Interviewer: Our target is a GNAT family N-acetyltransferase from Betaproteobacteria: MLHPAHVVHLPILRTLIRDGAANGTLDRELAADTRESALFFSNLRQALKTGYFVEEDPRTGDLTTVAVPGYVYIPDRGAASAPIGFGLFRATGFGYELWLTGVEAAWRGHGHGRAMVDALLNTPEGKRAYVMRVHRFGRDSAAMAHLLSSLGYACARESARHSWYVRADAPPGLAEYIRTATSAAPAVH

The starting design is a 64-residue minibinder: MEFKSDRQREIFLAVADTAIRIARERDGSRRLALRVVEAIIRWIEDGNPDRPPPRIRIRRPRRR

Computed backbone of the complex, before any changes:
Amino acid sequence: MLHPAHVVHLPILRTLIRDGAANGTLDRELAADTRESALFFSNLRQALKTGYFVEEDPRTGDLTTVAVPGYVYIPDRGAASAPIGFGLFRATGFGYELWLTGVEAAWRGHGHGRAMVDALLNTPEGKRAYVMRVHRFGRDSAAMAHLLSSLGYACARESARHSWYVRADAPPGLAEYIRTATSAAPAVH
Amino acid sequence: MEFKSDRQREIFLAVADTAIRIARERDGSRRLALRVVEAIIRWIEDGNPDRPPPRIRIRRPRRR
């Protein structure tokens, strides 16, 4: 089951984001404790408090704010009383992107990733999550791509680092936006 | 400055602090930090807590 993400969840989010970065599922710059990654997690910490993440446009350097509603996942089965996974959405002009997800290493391979993503896509934000970027060469990338295809997403574009999955019921302007953008929105960093 | 609620004040302070840290990391200039604060003050003065904070331009001159 899902619970709203709060600032008290930062430690598990940091662990899972660094794990994903280390295995190529997320931007690898977040794997090590550097000044840049510390800035990302400071930004995330305040976003868990305020609901707003400060984004930098990679092309112009402009700063903006974006709503980032999020959830932590506690499995319905077993004795786990703490979150084992998370999902963060990112607001777009066309709804939401399912921006970041992760599941604890000890819980992978037991169907929890699928169960968590299914639950996330049934939240109010998830029902409007028309796009997800999947890192092309990460450990979990093929599994995520397969899952998204089974949920009605299709790969609409590939860039150097990402495959862009778009849902069939996406608003009419989204496909053109994805097709014409070099980097329509910041990935993880 | 005056805030219309404790929530608005909390958002302003946390977002401004983060934006200033990013600006310093990219440019290191106090001028960019002051522009960030100025933009956020205008968002607060608009007084609409349902609108997102304004876009804050941290324009290089650096494209290195």

How does it sit?

Designer: Its first helix lies across a target helix and neighboring strands, with binder I11, T18 and I22 packing along a surface from target Y52 to L39. Its tail runs beside target D62 to T65. All structures and outcomes here are computed, with no experiment behind them.

Interviewer: Should the R7H variant bind worse than the start?

Designer: No, it is predicted to bind about the same, so the start remains the current lead. R7, in the first helix, hydrogen-bonds to the backbone of target K49 and T50. Histidine makes no lasting contact, suggesting those bonds are dispensable.

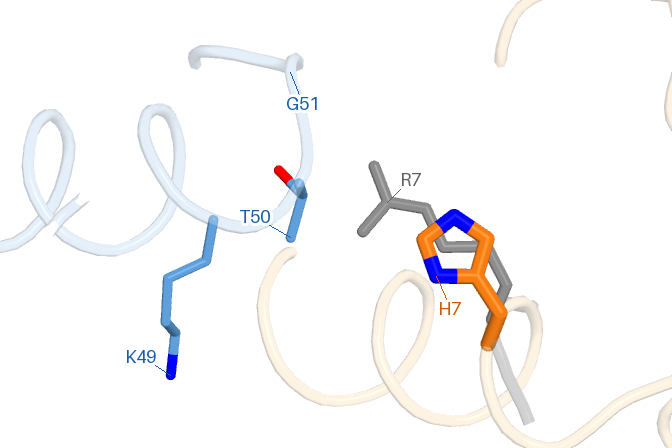
R7H beside target K49 and T50, with the old side chain gray, the new one orange and target residues blue. Here and below, any dashes link polar atoms that lie close in one sampled model; some don't hold up in repeat predictions, and the text doesn't count them.

Interviewer: True or false: I22V with P52R would outperform the current lead.

Designer: False, it is predicted to underperform. I22 rests on target L39, V54 and L63, while the tail's P52 has no stable partner. Smaller valine might underfill that greasy patch, but the variant has no reliable pose, so the cause is uncertain.

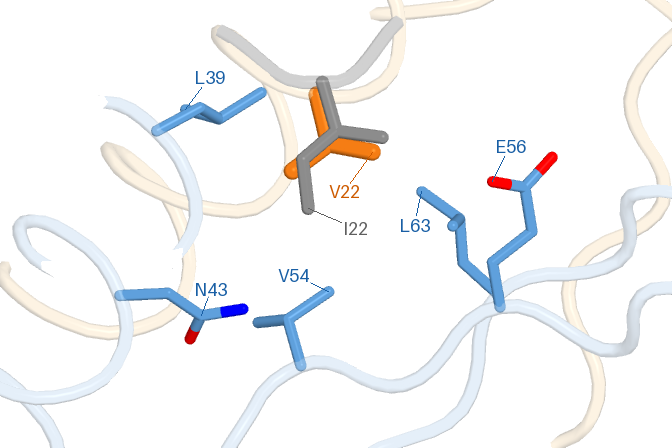
I22V with target L39, V54 and L63.

Interviewer: Do E10I and I58K together tighten or loosen the modelled complex?

Designer: They loosen it. Helix position 10 only grazes the target either way. In the tail, I58 packs against target L63, whereas lysine meets G61 and makes a backbone hydrogen bond to D62. Binder I22 also loses L63, so reduced hydrophobic cover may contribute.

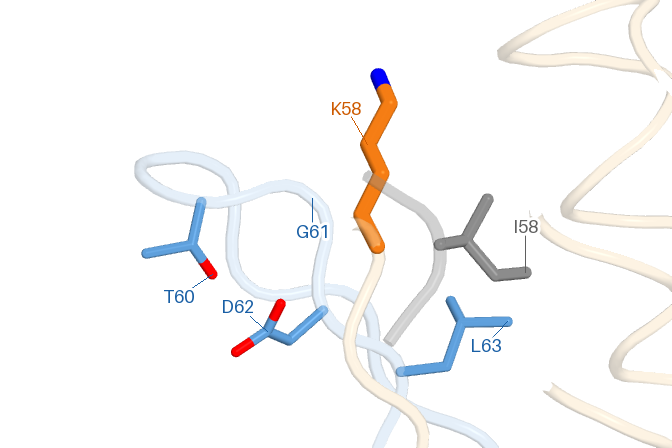
I58K with target G61, D62 and L63.

Interviewer: Does A19S improve binding, or is it a liability?

Designer: Neither, it is predicted to be neutral and is not kept. Both side chains only brush target V54 and L63 from the helix, so a small hydroxyl seems tolerated.

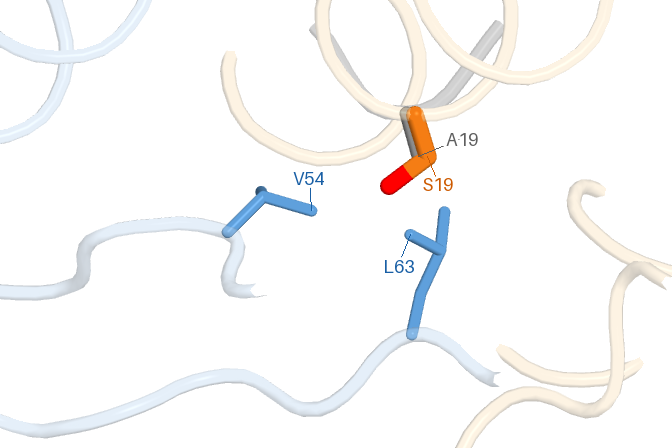
A19S beside target V54 and L63.

Interviewer: Does the variant with E25L and P54K lose affinity?

Designer: No, it gains predicted affinity and becomes the current lead. Helix residue E25 forms a salt bridge with target R35 but sits near negative E36. Leucine sheds both charge interactions and packs against R35, E36 and L39. In the tail, K54 pairs backbones with target T65, which proline, lacking an amide hydrogen, does not. Either mutation could be responsible.

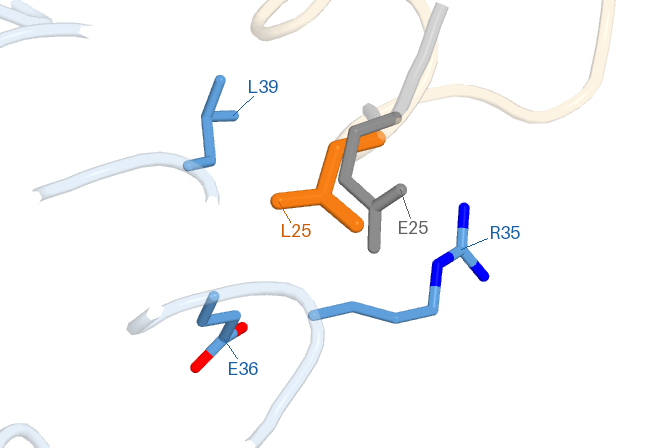
E25L with target R35, E36 and L39.

Interviewer: Should I11R bind worse than the current lead?

Designer: Yes, far worse in the prediction. I11 packs against target T50, and with arginine no dependable pose emerges. A long, charged side chain plausibly fits that spot poorly.

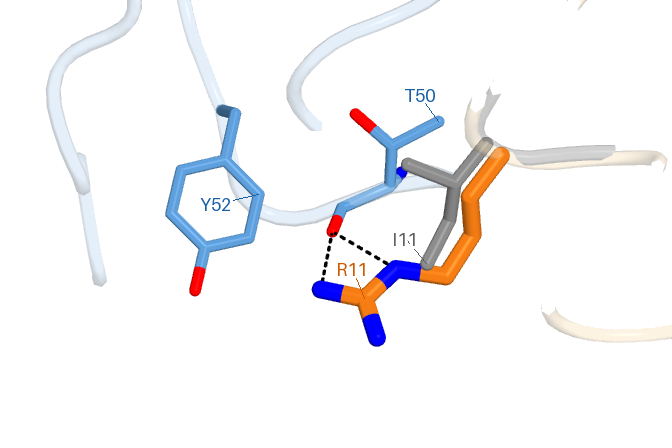
I11R near target T50 and Y52.

Interviewer: True or false: R26K with R59I would beat the current lead.

Designer: False, the prediction puts it behind. From the helix, R26 forms salt bridges with target E36 and E56, while lysine reaches only E56. Isoleucine at tail position 59 also gives up a backbone hydrogen bond to target D62. Either loss might matter.

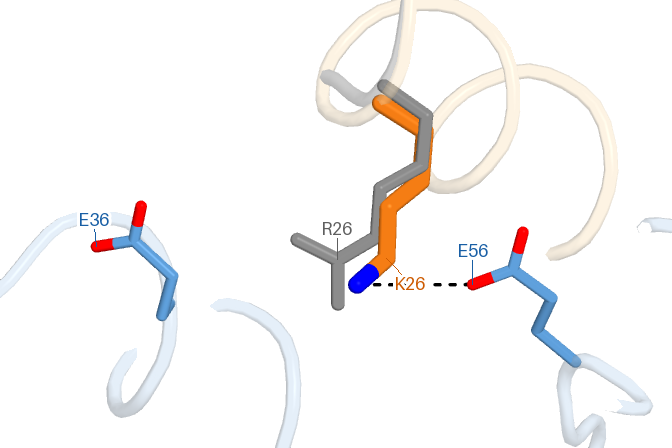
R26K with target E36 and E56.

Interviewer: In the model, does T18V tighten or loosen the complex?

Designer: It tightens it, and this variant becomes the current lead. Both residues pack against target N43 and V54, but valine replaces a hydroxyl with a methyl, probably a better match for hydrophobic V54. Binder R26 loses its bridge to target E36, so that bridge seems optional.

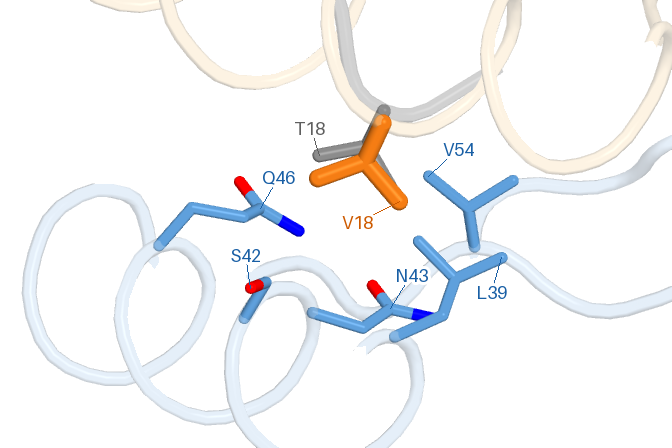
T18V with target N43 and V54.

Interviewer: Is K54L with I58K an improvement or a liability?

Designer: A predicted liability. L54 preserves the backbone pairing with target T65, but K58 again trades target L63 for G61. I58K appears in both this and an earlier weaker variant, which makes it suspect, though never in isolation.

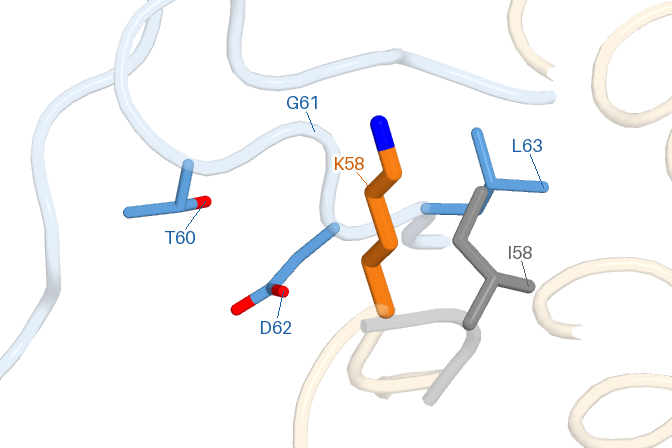
I58K beside target G61, D62 and L63.

Interviewer: Does A14G lose affinity?

Designer: No, predicted affinity rises, making this the current lead. Alanine skims target Q46 and T50, and glycine only Q46. Neighboring binder V15 gains a backbone hydrogen bond to Q46. Glycine usually destabilizes helices, but here removing the methyl may let the helix settle closer.

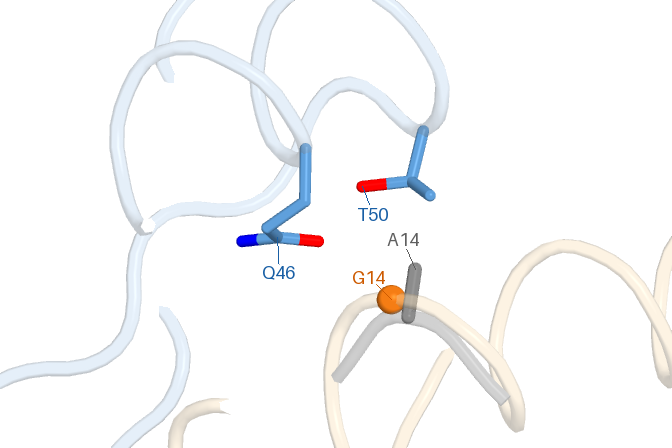
A14G near target Q46 and T50.

Interviewer: Should I58V bind worse than the current lead?

Designer: No, about the same by prediction, and the lead stays. Valine retains the backbone hydrogen bond to target D62 and packs against L63, where isoleucine now touches G61. A smaller hydrophobic residue seems acceptable.

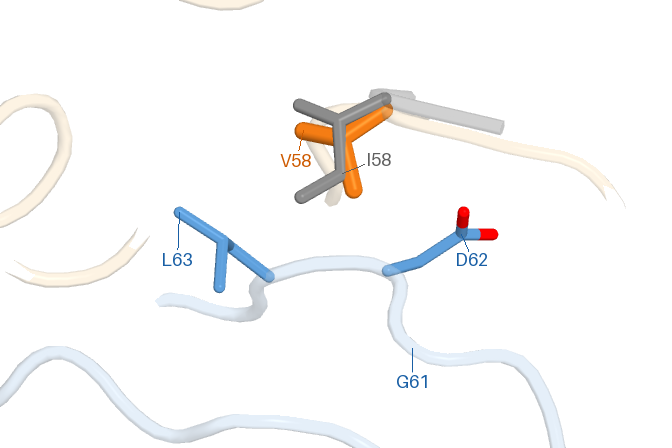
I58V with target G61, D62 and L63.

Interviewer: True or false: P52E would outperform the current lead.

Designer: False, it is predicted to fall far short. P52 now packs against target Y52 and T65. Glutamate leaves both and just grazes target T92, while binder R51 loses Y52 and P53 loses its hydrogen bond to T65. Proline's rigid ring probably holds this stretch in place.

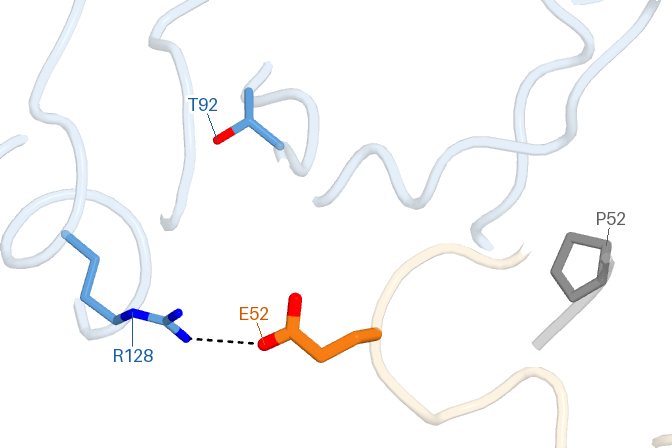
P52E near target T92 and R128, with the old binder laid onto the new pose.

Interviewer: Does I22R tighten or loosen the modelled complex?

Designer: It loosens it greatly. Isoleucine contacts target L39, V54 and E56. Arginine keeps L39, touches L63 and forms a salt bridge with E56, but leaves V54, and binder V15 loses its bond to Q46. The bridge apparently cannot compensate for disrupted hydrophobic packing.

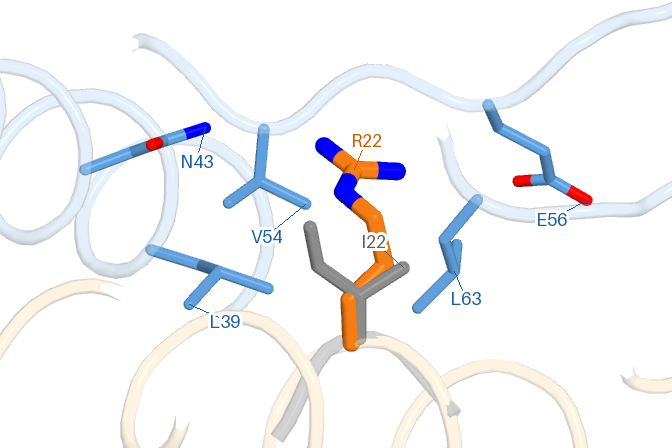
I22R with target L39, V54, E56 and L63.

Interviewer: Does D46E with I58L improve binding, or is it a liability?

Designer: It improves predicted binding and becomes the current lead. Binder position 46, in the second helix, has no persistent target contact either way. L58 keeps the backbone bond to target D62 and moves from G61 to L63. Valine reaches L63 too without a gain, so that contact alone does not explain the result.

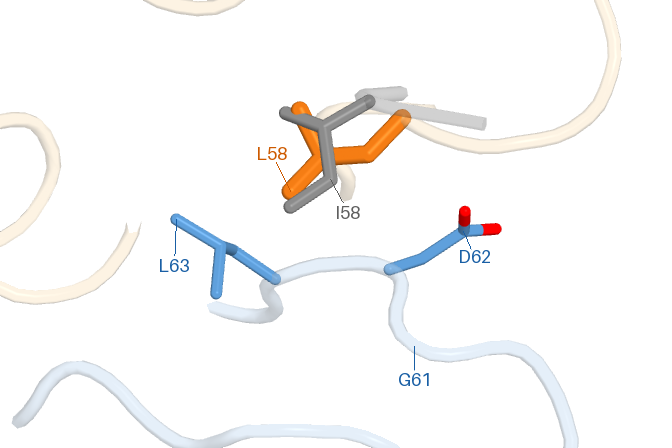
I58L with target G61, D62 and L63.

Interviewer: Does L25A with K54E lose affinity?

Designer: No, predicted affinity is preserved, and the lead is unchanged. Alanine gives up leucine's packing against target R35, while E54 still pairs backbones with T65 despite the reversed charge. Neither original side chain looks essential, though the effects could offset each other.

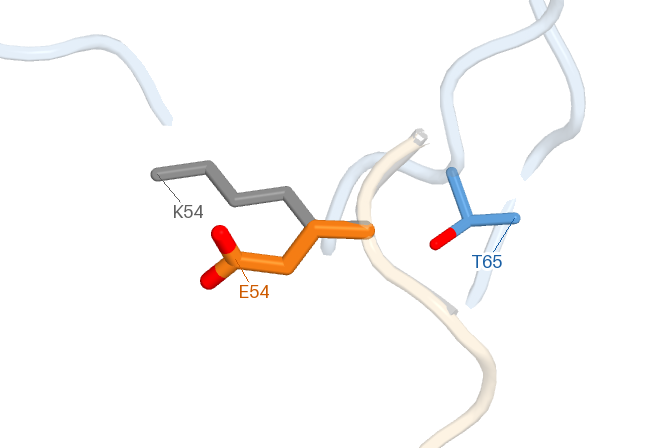
K54E beside target T65.

Interviewer: Should R7E with P53L bind worse than the current lead?

Designer: Yes, the prediction is far worse. E7 loses the hydrogen bond to target T50's backbone. L53 keeps its backbone bond to T65 and adds packing there, but binder R51 and P52 both leave target Y52. Since R7H loses its bonds harmlessly, the negative charge or a rearranged tail seems the likelier cause.

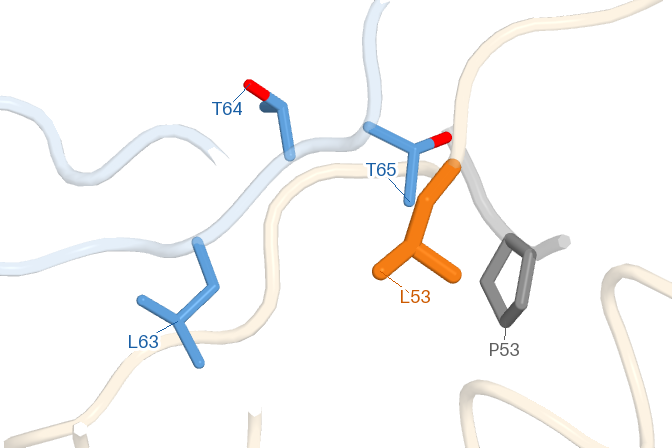
P53L with target L63, T64 and T65.

Interviewer: Which design is best overall?

Designer: The one carrying A14G, T18V, E25L, D46E, P54K and I58L. It is predicted to bind far better than the start, with a confidently modelled interface: MEFKSDRQREIFLGVADVAIRIARLRDGSRRLALRVVEAIIRWIEEGNPDRPPKRIRLRRPRRR

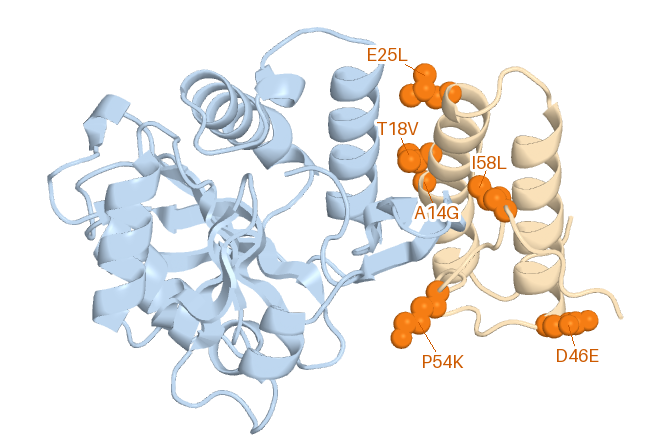
The final complex, with the target pale blue, the binder pale orange and side chains that differ from the start as orange spheres.

Interviewer: What does this target want from a binder?

Designer: Along the helix, the predictions favor isoleucine at 11, glycine at 14 near target Q46, and valine at 18 and isoleucine at 22 against the patch around target V54 and L39. Uncharged residues appear to suit 25, and R26 faces the acidic target residues E36 and E56.

In the tail, they favor proline at 52 against target Y52, probably proline at 53, and a hydrophobic residue at 58 near target L63. Binder positions 54 and 56 pair backbones with target T65 and L63, while R55 forms salt bridges with target D57 and D62.

They disfavor arginine at 11 or 22 and glutamate at 52. Lysine at 58 and glutamate at 7 are also doubtful, though each appears only alongside another mutation.